# A minibinder for a Chloroflexota glycogen-binding domain protein

We start with a 64-residue minibinder that lays its first strand along a strand of the target, backbone to backbone, while two more strands and a loop reach over the neighbouring surface. The target is an AMP-activated protein kinase glycogen-binding domain-containing protein from Chloroflexota, possibly just one domain of it. Every structure and outcome here is computed, and none has been measured.

The target sequence: MISGTITESDETDEDWKSQTYVVEVREGFQYFFDLTALDGDVVGVWSPDLGDYIIEVSPSVTTRSVPYVFSEGGKQELFIQSPAPHVPSPFTFKIWSPR

The starting design: SKYTLYFKYDALVIEKDGKPIQIIFTNEESGANVELPLPKNATEEEIEKFIEENREEIEEALSQ

Structure prediction before any mutation:
Amino acid sequence: MISGTITESDETDEDWKSQTYVVEVREGFQYFFDLTALDGDVVGVWSPDLGDYIIEVSPSVTTRSVPYVFSEGGKQELFIQSPAPHVPSPFTFKIWSPR
Amino acid sequence: SKYTLYFKYDALVIEKDGKPIQIIFTNEESGANVELPLPKNATEEEIEKFIEENREEIEEALSQ
């Protein structure tokens, strides 16, 4: 489990602040993404593999766990993001595979 | 990566800023997993040593 905080010093993607993580995954394996917004901010994990957010949390649902299967194996970029007006946005993030 | 364990368990490496920060080992048969947070700014050699120092604990946690 990774603990982090998205801040004003992070990279800007339009109106969102972003931190880049890389995971080395196996093609066809089901992974679970656990995400928690510790202050109830909007936090999302965006994946180029999906072209969208794999998982998002918000004030109404501050913690989630969702399954995901990557289309290709190898190193995958994950962008953990929060809207710039809401930073600092503390979060916890976990990725794991029960198989 | 040479610091990834390939005993009989899957290893998921998480990197930030080009540096490994955590490894998750999974027993593919049981679905058991263990998280190994890595020392900050550890070299590849230090990571390999850290994994070996924790090997028995990792294997015990993942055993059926």
């Amino acid at each position: 489990m990774i603990s982090g905080t998205i801040t004003e010093s992070d990279e800007t993607d339009e109106d969102w602040k972003s931190q880049t993580y890389v995971v080395e995954v196996r093609e066809g394996f089901q992974y679970f993404f656990d995400l928690t917004a510790l202050d109830g901010d909007v936090v999302g994990v965006w994946s180029p593999d999906l072209g969208d957010y794999i998982i998002e949390v918000s004030p109404s649902v501050t913690t989630r766990s969702v399954p995901y299967v990557f289309s290709e194996g190898g190193k995958q970029e994950l962008f953990i993001q929060s809207p710039a007006p809401h930073v600092p946005s503390p979060f916890t993030f976990k990725i794991w595979s029960p198989r | 990566s040479k610091y990834t364990l390939y005993f009989k368990y899957d290893a998921l490496v998480i990197e930030k800023d080009g540096k490994p920060i955590q490894i998750i080992f999974t027993n593919e048969e049981s679905g058991a997993n263990v998280e190994l947070p890595l020392p900050k700014n550890a070299t590849e050699e230090e990571i390999e040593k850290f994994i070996e120092e924790n090997r028995e604990e990792i294997e015990e946690a993942l055993s059926q």

Binder Val13 and Glu15 make the strand pairing, with target Glu24 and Val22. Binder Leu12, Ile14 and Ile21 cover a hydrophobic patch formed by the target's Ile2, Tyr21, Val23, Tyr31 and Ile95. Around it, binder Asp10, Glu15, Glu28 and Glu35 form salt bridges with the target's arginines and lysines. Every swap is made in the binder, and each design is built on and compared with the best design so far.

(1) We swap leucine 12 to phenylalanine, serine 30 to aspartate and glutamate 35 to isoleucine, and predicted binding is greatly reduced. Leu12 sat against target Tyr31 and Ile95, Glu35 paired with target Lys94, and Ser30 had no lasting contact. Now the binder cannot be placed reliably. Crowding by the ring or the missing charge could be responsible.

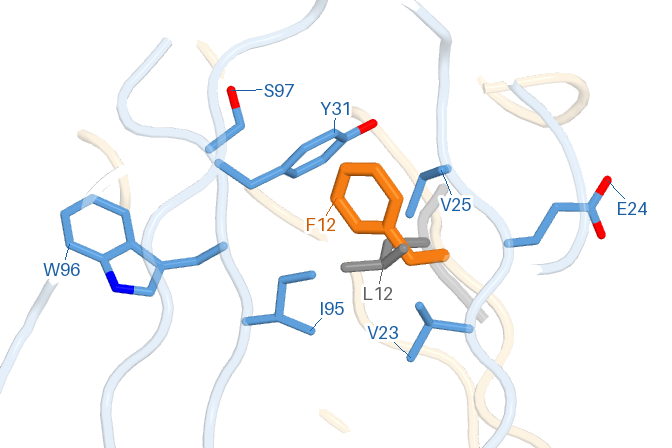
Leucine 12 to phenylalanine near target Tyr31 and Ile95, with the old side chain gray, the new one orange and target residues blue. These views use one predicted model apiece and draw its polar contacts as dashes; some don't hold up in repeat predictions, and the text doesn't count them.

(2) Leucine 12 to phenylalanine returns, with valine 13 to isoleucine and glutamate 15 to glutamine. The modelled interaction gets much weaker, with no dependable arrangement. All three lie on the pairing strand, and glutamine cannot keep the salt bridge to target Lys75. Phenylalanine is a suspect in both designs, but it is not tested alone.

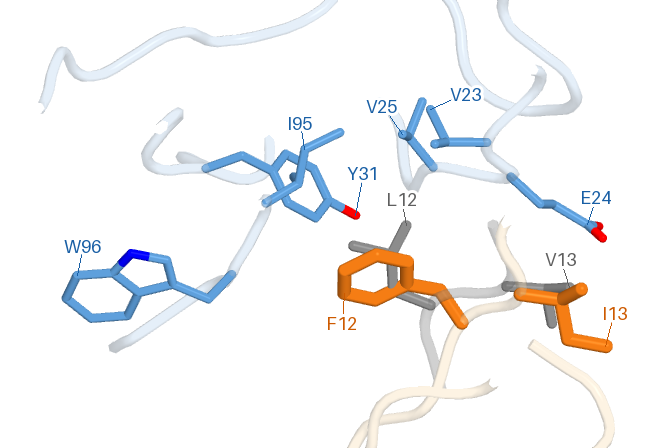
Leucine 12 to phenylalanine and valine 13 to isoleucine, near target Glu24, Tyr31 and Ile95.

(3) Asparagine 33 to serine, on its own, reduces predicted binding. Asn33, in the third strand, rested against target Trp96, and with serine the binder's placement becomes uncertain. The shorter side chain probably falls short of that ring.

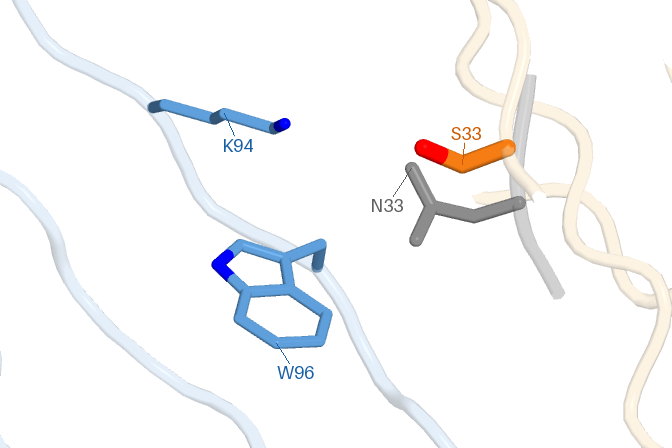
Asparagine 33 to serine, beside target Lys94 and Trp96.

(4) With threonine 26 to valine, predicted binding is essentially unchanged. This second-strand threonine hydrogen bonded to the backbone of target Ser97, which valine only grazes, and a few other contacts come and go. That hydrogen bond seems to contribute little. We keep the starting design.

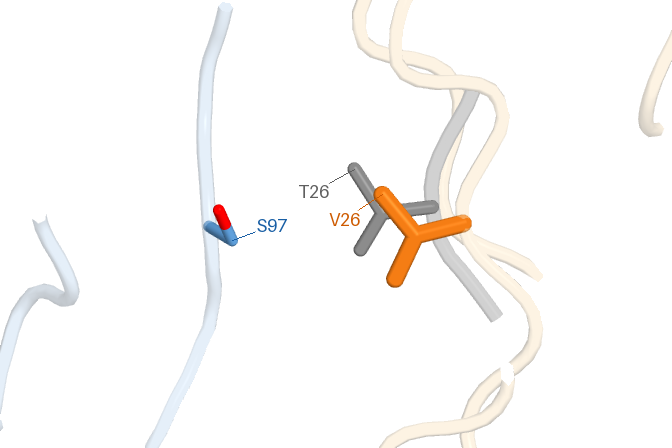
Threonine 26 to valine, beside target Ser97.

(5) Next come isoleucine 14 to leucine and glutamate 35 to phenylalanine, and the modelled interaction gets far weaker. Ile14 fitted against target Val23 and Ile95, while Glu35 held target Met1 and Lys94. No trustworthy complex emerges, and we cannot separate the altered branching from the lost polar contacts.

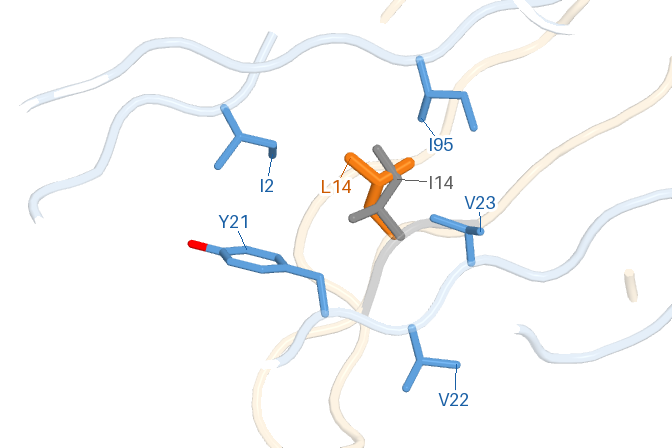
Isoleucine 14 to leucine, overlaid on the earlier design's pose, near target Val23 and Ile95.

(6) Now threonine 26 to phenylalanine: predicted binding is improved. In place of one hydrogen bond, a ring lies against target Tyr31, Trp96 and Ser97. Binder Asn33 takes over the bond to the Ser97 backbone, although binder Glu35 loses its salt bridge. Since valine made no difference, the gain likely comes from the ring's reach and broad face. This becomes the best design so far.

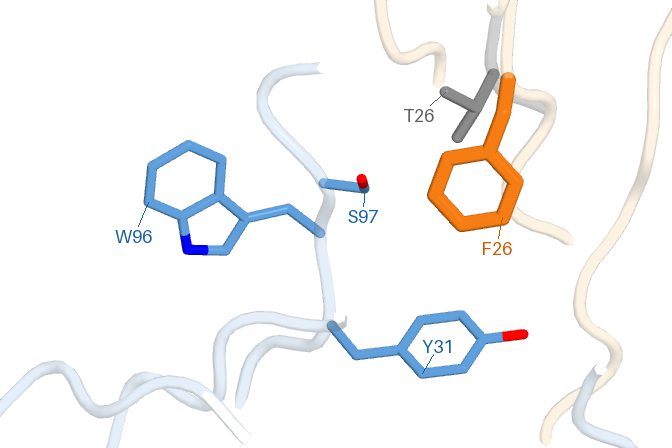
Threonine 26 to phenylalanine, with target Tyr31, Trp96 and Ser97.

(7) Swapping asparagine 33 to threonine sharply reduces predicted binding. Threonine keeps the hydrogen bond to target Ser97 but loses the close fit against both that residue and target Trp96. Together with the serine result, this suggests that a short hydroxyl side chain cannot stand in for asparagine's flat amide.

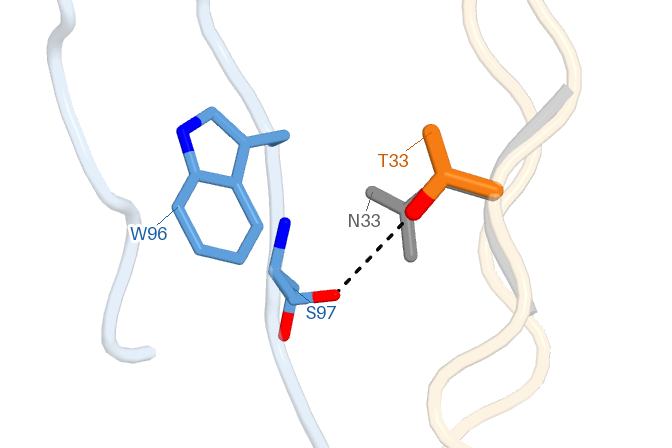
Asparagine 33 to threonine, with target Trp96 and Ser97.

(8) With leucine 12 to lysine and lysine 16 to aspartate, the modelled interaction gets much weaker. Leu12 nestled among target Val23, Tyr31 and Ile95, and Lys16 lay along target Gln19 and Tyr21. The binder now finds no settled position. Burying a charge in the hydrophobic patch is a plausible cause, though the shorter aspartate may contribute.

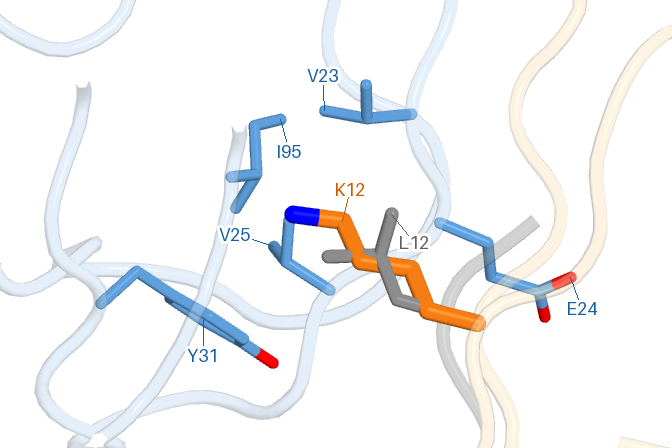
Leucine 12 to lysine, overlaid on the earlier design's pose, near target Val23, Tyr31 and Ile95.

(9) Alanine 11 to asparagine and isoleucine 14 to threonine together reduce predicted binding greatly, leaving the docking uncertain. Ala11 only brushed target Glu24, whereas Ile14 pressed against target Val23. A smaller, more polar threonine probably suits that oily surface poorly, but neither swap is isolated.

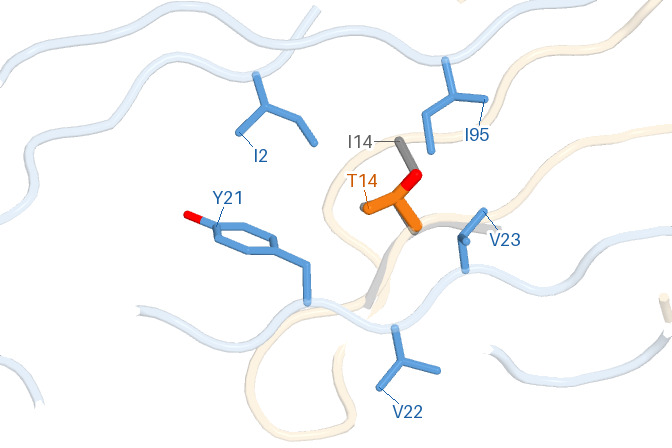
Isoleucine 14 to threonine, near target Ile2, Val23 and Ile95.

(10) We swap valine 13 to proline, glutamate 28 to lysine and leucine 38 to isoleucine, and the modelled interaction gets stronger. Proline often disrupts strands, yet here it keeps a backbone hydrogen bond with target Glu24 and also leans against it. In the loop, Lys28 gives up the salt bridge to target Arg26 and lies along target Phe29 and Arg99, presumably using its long hydrocarbon stem. Position 38 makes no lasting contact either way. We cannot assign the credit, and all three swaps carry forward.

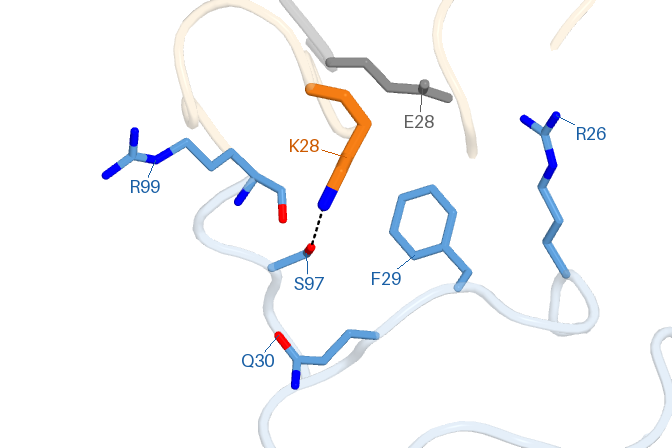
Glutamate 28 to lysine, with target Arg26, Phe29 and Arg99.

(11) After proline 13 to aspartate, glutamate 15 to leucine and lysine 16 to glutamine, predicted binding is reduced. The strand pairing survives, and Gln16 still meets target Tyr21. But Asp13 puts a negative charge beside target Glu24, and Leu15 trades the salt bridge with target Lys75 for contact with target Val22. Poorer charge matching is the likely explanation.

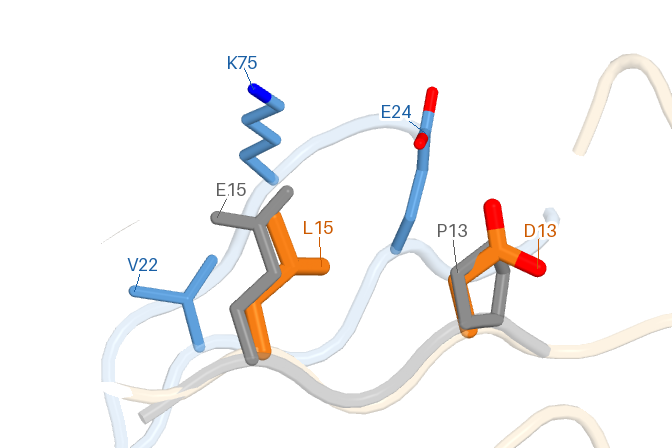
Proline 13 to aspartate and glutamate 15 to leucine, with target Val22, Glu24 and Lys75.

(12) Lysine 28 to valine, alone, makes the modelled interaction weaker. Valine loses lysine's contacts with target Phe29 and Arg99 and merely skims target Arg26. Binder Asp10 and Phe26 also let go of Phe29, so lysine appears to help organize this corner.

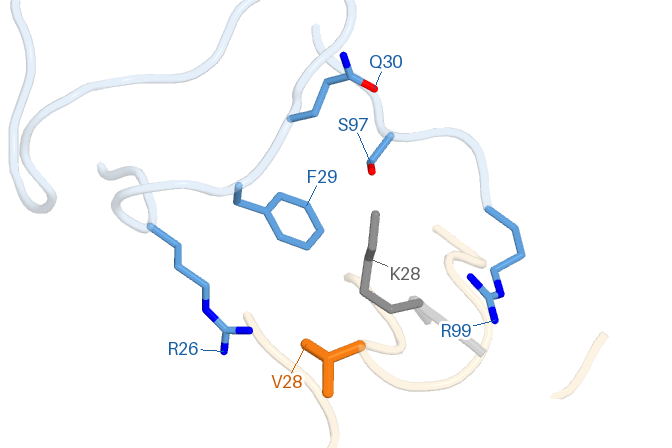
Lysine 28 to valine, with target Arg26, Phe29 and Arg99.

(13) Next come isoleucine 24 to valine and phenylalanine 26 to tyrosine, and predicted binding is improved. The smaller Val24 draws back from target Ile95. Tyr26 stays against target Phe29, Tyr31 and Ser97, losing Trp96 but adding a hydrogen bond to Tyr31. Binder Lys28 also gains one, to the backbone of target Pro98. These bonds may explain the gain, though the swaps arrive together. Both enter the best design so far.

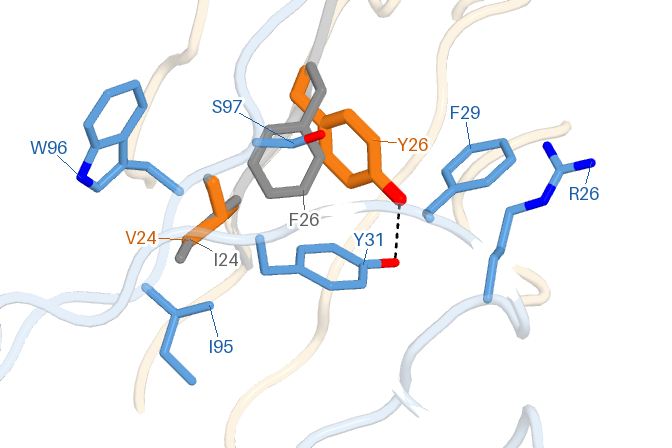
Phenylalanine 26 to tyrosine and isoleucine 24 to valine, with target Phe29, Tyr31 and Ile95.

(14) With isoleucine 21 to methionine and glutamate 35 to glutamine, predicted binding is greatly reduced. Ile21 covered target Ile2 and Tyr21, and Glu35 hydrogen bonded to the backbone of target Met1. The new design has no reliable placement, and the old contacts do not explain why such mild swaps cost so much.

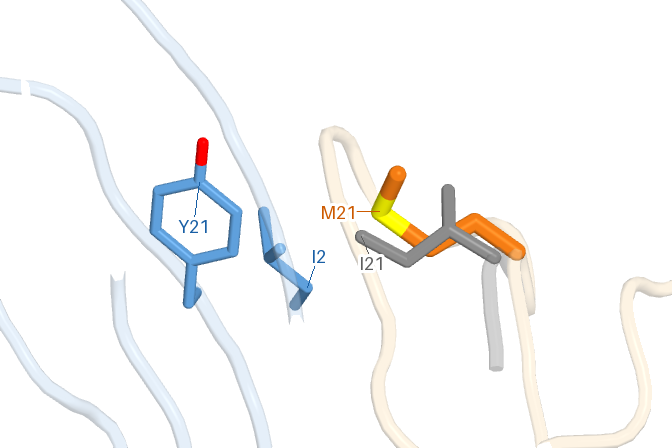
Isoleucine 21 to methionine, beside target Ile2 and Tyr21.

(15) Now glutamate 15 to histidine and lysine 28 to leucine: the modelled interaction gets far weaker, and the complex is poorly defined. Histidine lacks the negative charge that met target Lys75, and leucine's side chain cannot make lysine's hydrogen bonds to target Ser97 and Pro98. Either loss could matter.

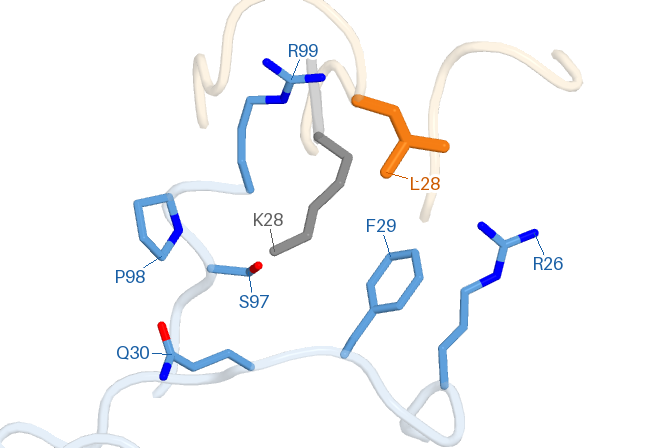
Lysine 28 to leucine, with target Phe29, Ser97 and Pro98.

(16) We swap proline 13 to arginine, tyrosine 26 to glutamate and asparagine 33 to leucine, and predicted binding is sharply reduced. Pro13 sat against target Glu24, Tyr26 against target Phe29 and Tyr31, and Asn33 against target Trp96 and Ser97. No convincing arrangement remains, perhaps because the ring and two side-chain hydrogen bonds disappear at once.

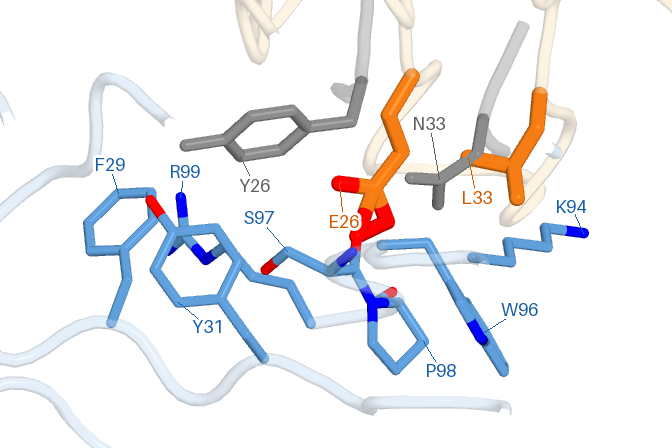
Tyrosine 26 to glutamate and asparagine 33 to leucine, with target Tyr31, Trp96 and Ser97.

The best design overall is therefore design 13, which differs from the start by Pro13, Val24, Tyr26, Lys28 and Ile38. Its predicted binding is greatly improved over the starting design, and its interface is modelled with confidence.

Its sequence: SKYTLYFKYDALPIEKDGKPIQIVFYNKESGANVELPIPKNATEEEIEKFIEENREEIEEALSQ

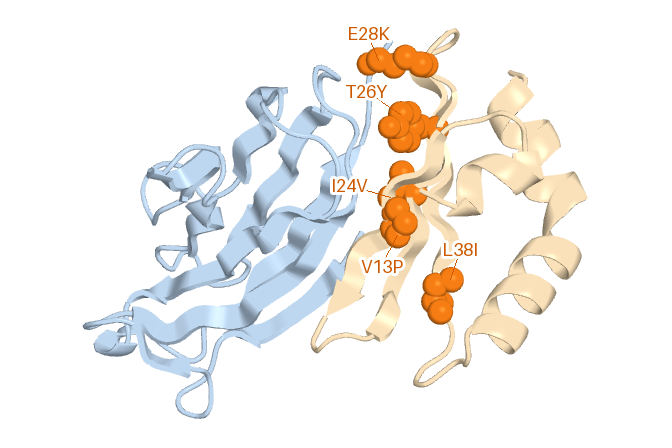
The whole final complex, with the target pale blue, the binder pale orange and side chains that differ from the start as orange spheres.

So what does this target want? The predictions favor a strand that pairs with target Val22 and Glu24, accepting proline at binder position 13 and offering Glu15 to target Lys75. Beside it, they favor aliphatic side chains on the hydrophobic patch, here binder Leu12, Ile14 and Ile21. Binder Asp10 and Glu35 supply polar contacts at the edges, with target Arg26 and Met1.

The clearest preferences come from single swaps in the binder: an aromatic ring at 26 against target Tyr31, a long lysine at 28 along target Phe29, and asparagine at 33 against target Trp96 and Ser97. The predictions disfavor valine at 28 and serine or threonine at 33. More tentatively, since these swaps come in combinations, they argue against a ring or a charge at 12, an acid at 13 or 26, and replacing Ile14, Glu15, Ile21 or Glu35.